# Designing a minibinder for an ACB domain-containing protein

The target is an ACB domain-containing protein from Spiruromorpha.

Target sequence: MELTNDQKLMFYSLYKQAIMGKNTSPKPNFLNFVEKSKWEAWTKLSDMSSDEAKLKYVEAVKEMIEAMSKTLNVTEWLKNIDTELAQKLELINYD

Starting binder: SDDAKEIVKKIVKVKKKQIEEKLKKNGFSDKEIKIILNFFLIQVLKILLAGGDEEAHEKALKELEEELKKLLS

In silico complex, binder last:
Amino acid sequence: MELTNDQKLMFYSLYKQAIMGKNTSPKPNFLNFVEKSKWEAWTKLSDMSSDEAKLKYVEAVKEMIEAMSKTLNVTEWLKNIDTELAQKLELINYD
Amino acid sequence: SDDAKEIVKKIVKVKKKQIEEKLKKNGFSDKEIKIILNFFLIQVLKILLAGGDEEAHEKALKELEEELKKLLS
């Protein structure tokens, strides 16, 4: 399963805010699109406390882990690699 | 910083055990369980790499991907 760019930016920004607090770093060179997007995502969290950012990060990670364990994403990946195992896995309910 | 990582490690450990137990109950072999768990852990590491703790997580990711290749060969 691949994270979307928005999901990557969400995890990055919440983690940075939890660890470092408010972004006070200079804006990156405008030609560095990836670094600029990361800087903007962190800056957007503004005055969010480090404690709140930590809670939101942990909840977002927990929700993603729960979704991965409940979805057919593992089964879809396996179909291209081990068809018998993928079929066997489809027979069980992860709930 | 360590608090967030430690909480996430505990969440992953609990979920990993739950997946393992469900697969054992449903007759999956140890090898099959390792394949599914390595895929799960690879996805978890991709989330943690997005958070920016790069070097240790990249090493762990490469090791799991190599183990997964061995299991699938």

All structures and changes in binding described here are computer predictions, not laboratory measurements.

1. What happens with tyrosine in place of both Ile47 and Gly51 in the binder's second helix? The candidate is predicted to lose ground and has no reliable bound position. Ile47 originally nestles among the target's Leu3, Phe11, Val61 and Met64, while Gly51 grazes Phe11, Tyr12 and Tyr15. Two large rings may not fit here.

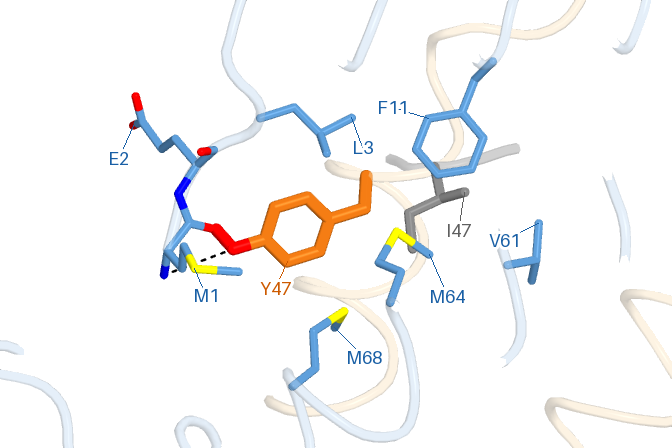
Tyrosine in place of Ile47 near the target's Leu3, Phe11, Val61 and Met64, with the old side chain gray, the new one orange and target residues blue. These views use one predicted model apiece and draw its polar contacts as dashes; the text goes by what most predictions agree on, which may be fewer bonds.

2. How does the starting binder fare with aspartate in place of Ala4, tyrosine in place of Lys22 and valine in place of Ile47? The predicted loss is large, and the placement becomes uncertain. Beforehand, Ala4 touches the target's Lys54, and Lys22 hydrogen-bonds to the backbone of target Asn93. Valine might underfill Ile47's hydrophobic site, but any of the three could be responsible.

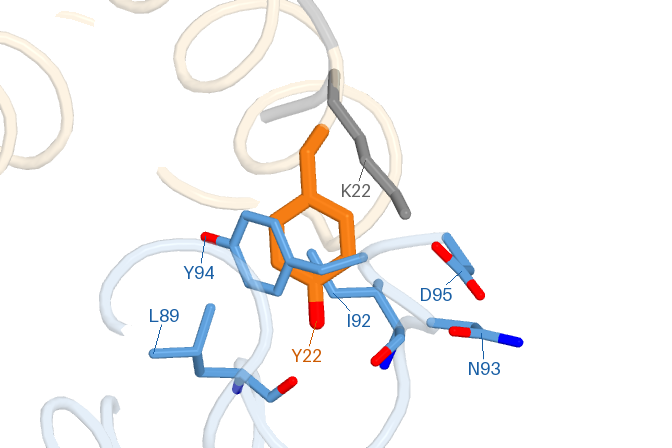
Tyrosine in place of Lys22, overlaid on the earlier pose, near target Ile92, Asn93 and Tyr94.

3. What about glutamine in place of Asp3 and tyrosine in place of Ile7? This is predicted to be very damaging, with no convincing complex. Neutral glutamine cannot keep Asp3's salt bridge to the target's Lys54, and tyrosine may be too bulky where Ile7 meets target Val58.

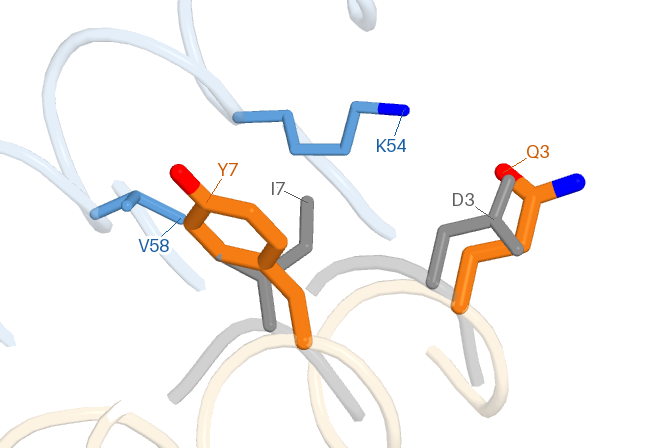
Glutamine in place of Asp3 and tyrosine in place of Ile7, overlaid on the earlier pose, with target Lys54 and Val58.

4. Can the second helix take threonine in place of Ile35 and arginine in place of Phe40? A large loss is predicted, again without a dependable pose. The original residues rest on the target's Leu85 and Ile65, respectively, greasy surfaces that probably suit a hydroxyl and a charge poorly.

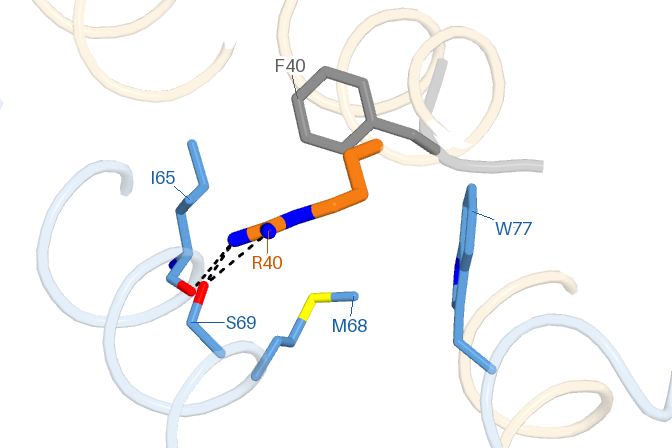
Arginine in place of Phe40, with target Ile65, Met68 and Trp77.

5. What comes of leucine in place of Val12, histidine in place of Glu32, and tyrosine in place of both Leu23 and Leu72? The set is predicted to be severely damaging, and the binder finds no clear position. Glu32's salt bridge to the target's Lys88 is given up. The other mutations add bulk near target Ile65, Leu89 and Ile81, so crowding is also possible.

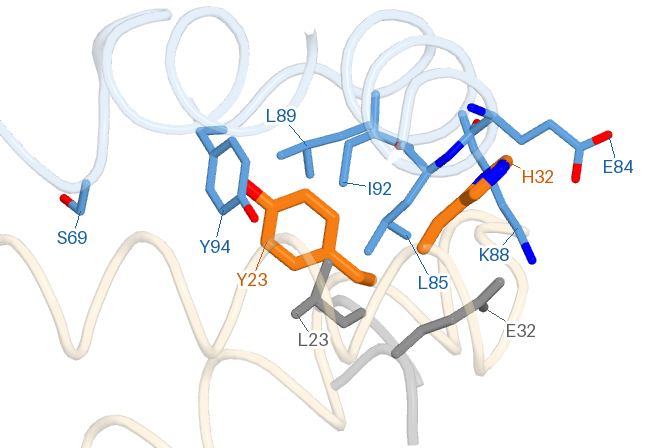
Tyrosine in place of Leu23 and histidine in place of Glu32, overlaid on the earlier pose, near target Leu85, Lys88 and Leu89.

6. How about glutamate in place of Lys5 and asparagine in place of Gln43? The pair is predicted to be advantageous and becomes the best design so far. Glu5 still lies against the target's Tyr15, and Asn43 keeps the hydrogen bond to the backbone of target Met1. The shorter amide may let the binder settle closer, since its Ala4 now reaches target Tyr57 and its Ile47 reaches Met68, though neither mutation is tested alone.

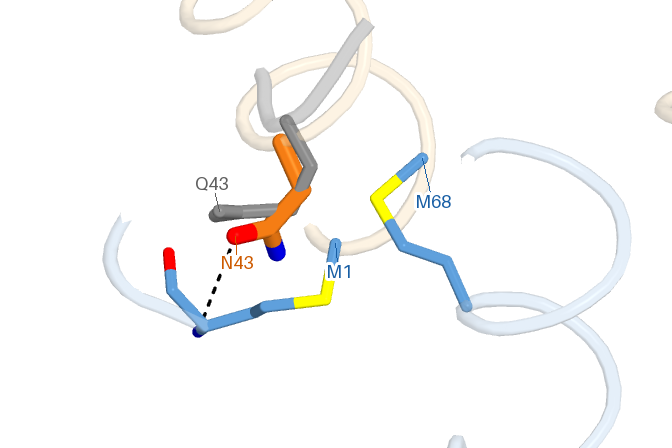
Asparagine in place of Gln43, with target Met1 and Met68.

7. What if that design takes proline in place of Ala4, glutamate in place of Ile7, valine in place of Ile36 and alanine in place of Gly51? A gain is predicted, and all four are carried forward. Pro4 trades the target's Lys54 for Tyr15 and Ile19, keeping Tyr57. Ala51 exchanges a backbone hydrogen bond to target Tyr57 for packing against Phe11, Tyr15 and Tyr57, while Glu7 and Val36 retain their predecessors' partners. Small nonpolar groups plausibly suit this aromatic patch.

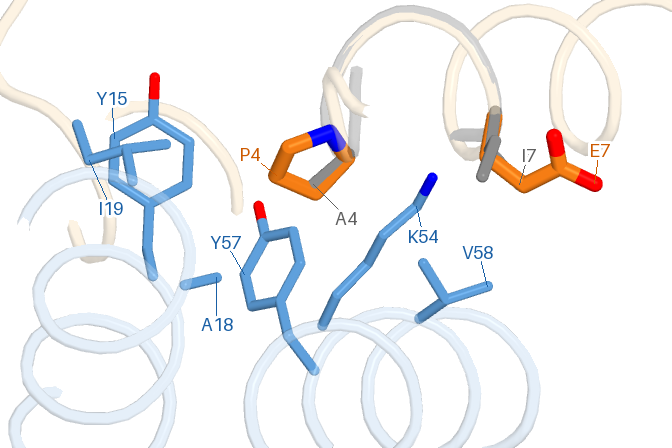
Proline in place of Ala4 and glutamate in place of Ile7, with target Tyr15, Ile19, Tyr57 and Val58.

8. What follows from phenylalanine in place of Glu5 and tryptophan in place of Leu72? They are predicted to be damaging and are dropped. Phe5 simply keeps the contact with the target's Tyr15. Trp72 loses leucine's hold on target Ile81, and the binder's nearby Leu68 leaves Trp77, suggesting that the large ring unsettles the third helix.

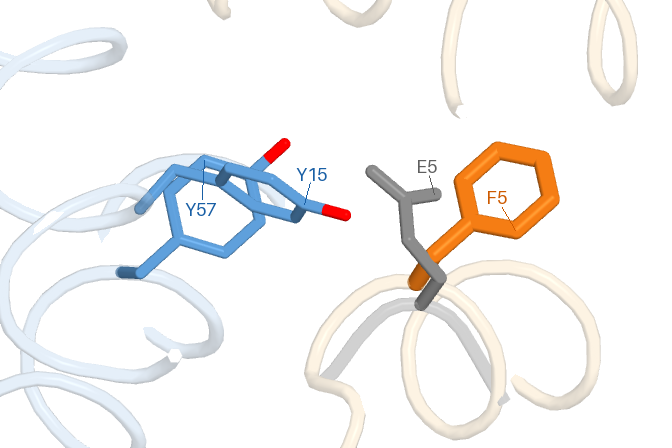
Phenylalanine in place of Glu5, with target Tyr15 and Tyr57.

9. And serine in place of Gly52, glycine in place of Asp53 and serine in place of Ala60? This candidate brings a predicted gain and is now the best design so far. Ser52 rests against the target's Tyr15, which glycine only brushes. The other two positions make no lasting target contact before or after, so any contribution is probably through the binder's own shape.

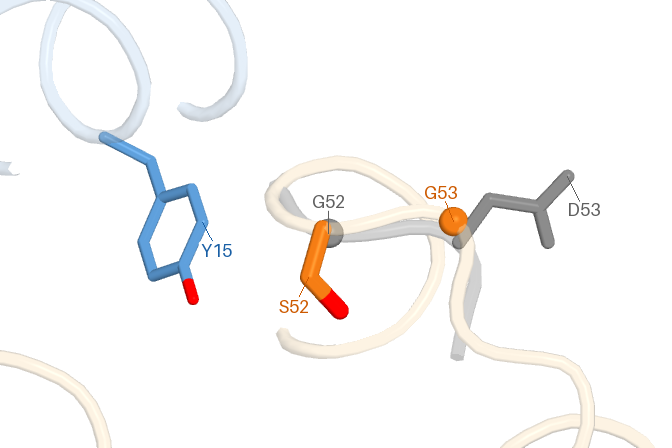
Serine in place of Gly52 and glycine in place of Asp53, with target Tyr15.

10. Does it matter if the binder has lysine in place of Glu7 and histidine in place of Phe39? Both are predicted to be tolerated, but without a gain they are not kept. Lys7 still meets the target's Val58, so the sign of the charge seems unimportant. His39 loses target Leu72 but stays on Trp77, perhaps because it too is a flat ring.

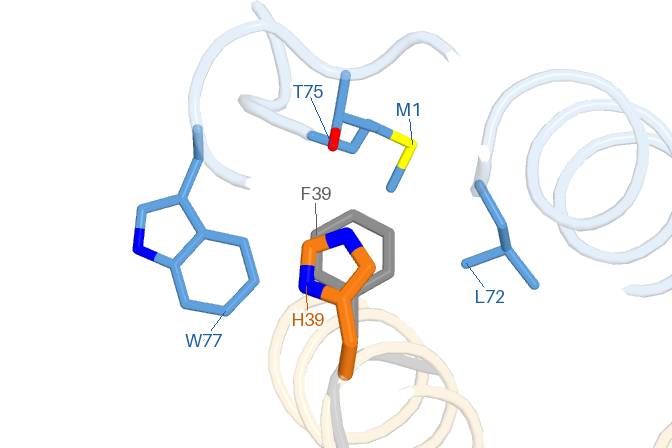
Histidine in place of Phe39, with target Leu72 and Trp77.

11. What is the effect of alanine in place of Val12 and isoleucine in place of Phe28? Predicted binding hardly moves, and the best design so far stands. Position 12 only skims the target's Ile65 either way. In the binder's loop, Ile28 keeps target Lys88 and Ile92 but loses Leu85 and Leu89, so a smaller hydrophobic residue apparently suffices.

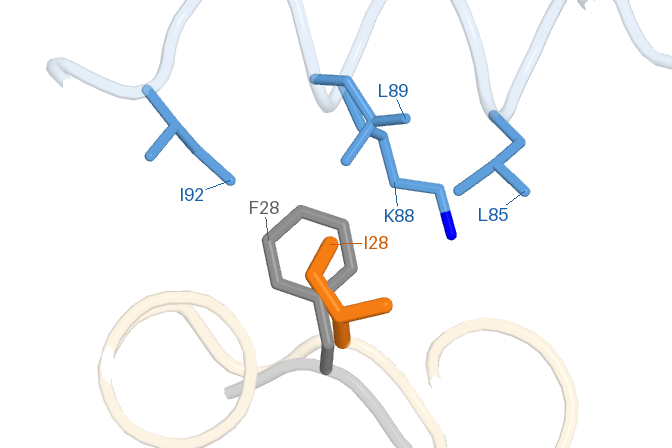
Isoleucine in place of Phe28, with target Leu85, Lys88, Leu89 and Ile92.

12. How do alanine in place of Pro4 and aspartate in place of Glu7 compare? The pair is predicted to be neutral and is set aside. Ala4 keeps the target's Tyr57 but loses Tyr15 and Ile19, while Asp7 adds a salt bridge to target Lys54. The two effects may cancel.

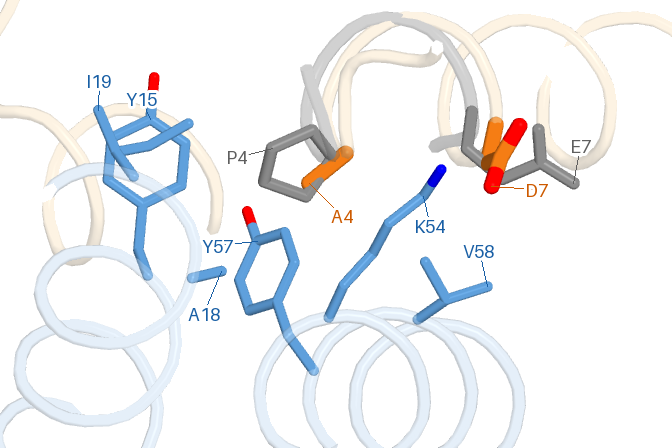
Alanine in place of Pro4 and aspartate in place of Glu7, with target Tyr15, Ile19, Lys54 and Tyr57.

13. What about phenylalanine in place of Glu5, arginine in place of Phe28 and tyrosine in place of Ala50? A large predicted loss rules them out. Phe5 packs against the target's Tyr15 and Tyr57, and Tyr50 stays on Lys8. Arg28, however, all but abandons the patch of target Leu85, Lys88, Leu89 and Ile92, and the binder's Glu32 loses its salt bridge. A positive charge among hydrophobic residues and beside a lysine is a likely cause.

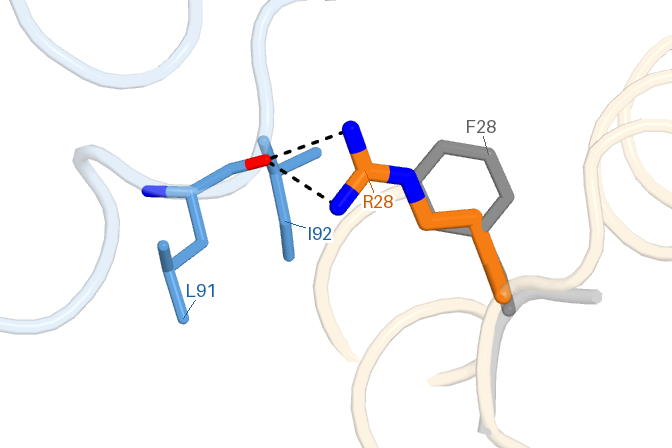
Arginine in place of Phe28, with the old binder overlaid on the new pose, near target Leu91 and Ile92.

14. Can the binder carry methionine in place of Phe39 and valine in place of Ala51? The combination is predicted to be strongly damaging and is discarded. Met39 keeps the target's Trp77 and swaps Leu72 for Leu78. Val51 touches the same three aromatic residues as alanine, but neighboring Ser52 comes off target Tyr15. Branched valine may wedge the surfaces apart, though the contacts hardly explain so large a loss.

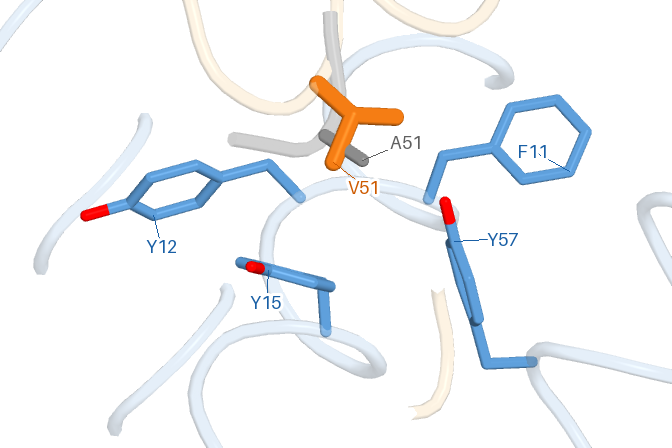
Valine in place of Ala51, with target Phe11, Tyr15 and Tyr57.

15. What do glutamine in place of Asp2 and leucine in place of Pro4 do? They are predicted to be tolerated, leaving the best design so far unchanged. Gln2 loses a faint contact with the target's Lys54, which Leu4 adds to proline's partners. Position 4 seems to accept nonpolar residues of several sizes.

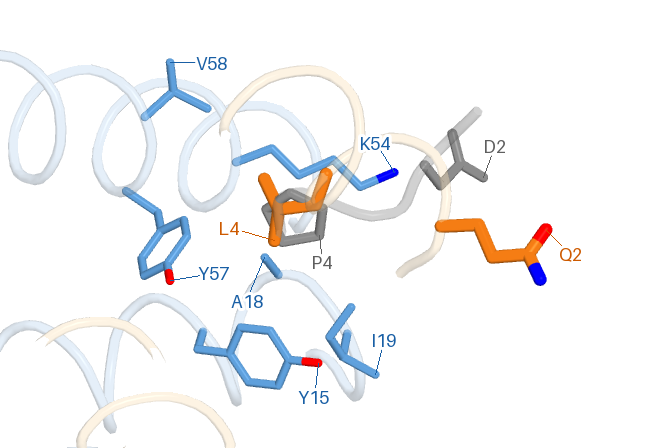
Leucine in place of Pro4 and glutamine in place of Asp2, with target Tyr15, Ile19, Lys54 and Tyr57.

16. What happens with leucine in place of Asp2 and histidine in place of Lys46? The mutations are predicted to be advantageous, and both are kept. Leu2 packs against the target's Lys54 and Leu55, while position 46 remains marginal, near target Leu3. The binder's Glu5 gains a hydrogen bond to target Tyr15, though Pro4 leaves Tyr15 and Ile19. The new hydrophobic contact at the binder's tip may explain the gain.

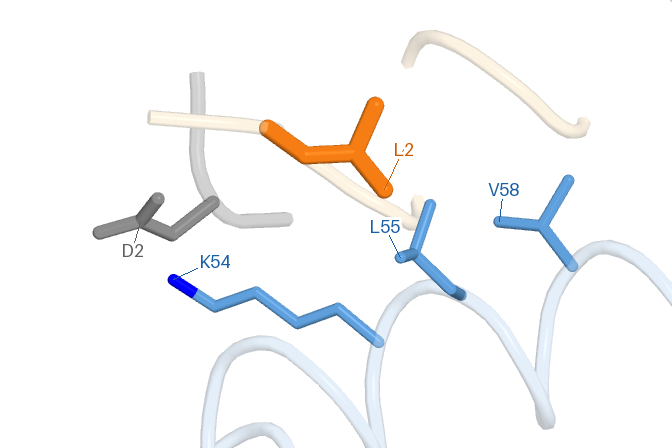
Leucine in place of Asp2, with the old binder overlaid on the new pose, near target Lys54 and Leu55.

17. How does that design respond to isoleucine in place of Lys22 and aspartate in place of Glu32? The predicted loss is large, so neither is kept. Ile22 meets the target's Tyr94 instead of Ile92. The shorter Asp32 still touches target Leu85 but loses the salt bridge to Lys88 and sits near Asp82, where like charges probably repel.

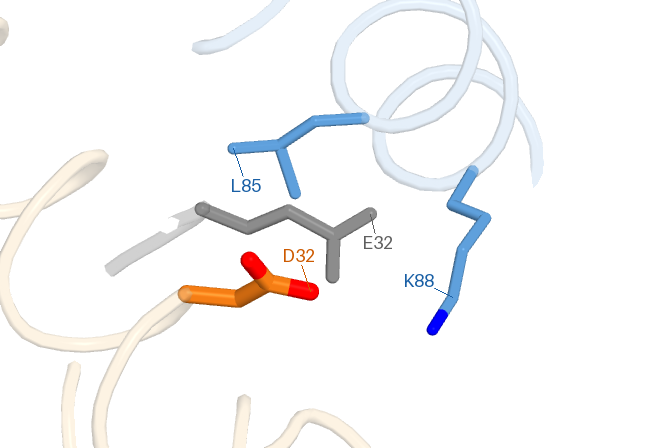
Aspartate in place of Glu32, with target Leu85 and Lys88.

The best design overall is candidate 16, which combines the mutations of candidates 6, 7, 9 and 16. It has a confidently modelled interface and a large predicted gain over the start.

Final binder: SLDPEEEVKKIVKVKKKQIEEKLKKNGFSDKEIKIVLNFFLINVLHILLAASGEEAHEKSLKELEEELKKLLS

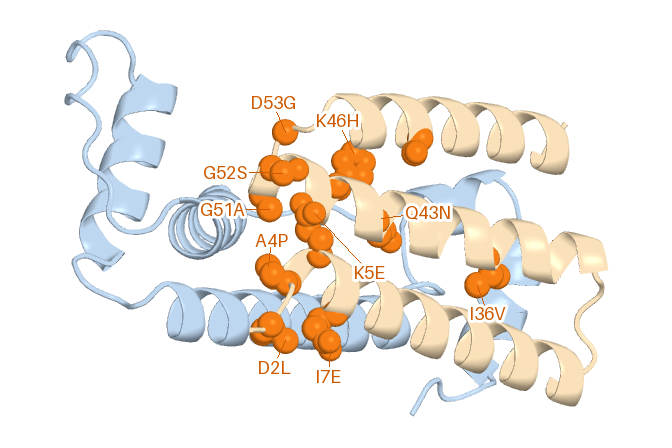
The final complex, with the target pale blue, the binder pale orange and side chains that differ from the start as orange spheres.

What does this target want from a binder? Since mutations always come in groups, each preference is an inference. The predictions favor a hydrophobic second helix: Ile47 among the target's Leu3, Phe11, Val61 and Met64, Phe40 and Val44 on Ile65, Ile35 and Val36 on Leu85, and a ring at position 39 against Trp77. They also favor a hydrophobic residue at binder position 28 by target Ile92, leucine at 2 by Leu55, and leucine at 72 by Ile81.

Around the target's Tyr15, small residues such as the binder's Ala51 and Ser52 are favored. Useful polar links appear to be binder Glu32 to target Lys88, Lys15 to Glu66, Glu5 to Tyr15 and Asn43 to the Met1 backbone. The predictions argue against extra bulk at binder positions 47, 51 and 72, arginine at 28 or 40, and any replacement for Glu32 that cannot pair with the target's Lys88.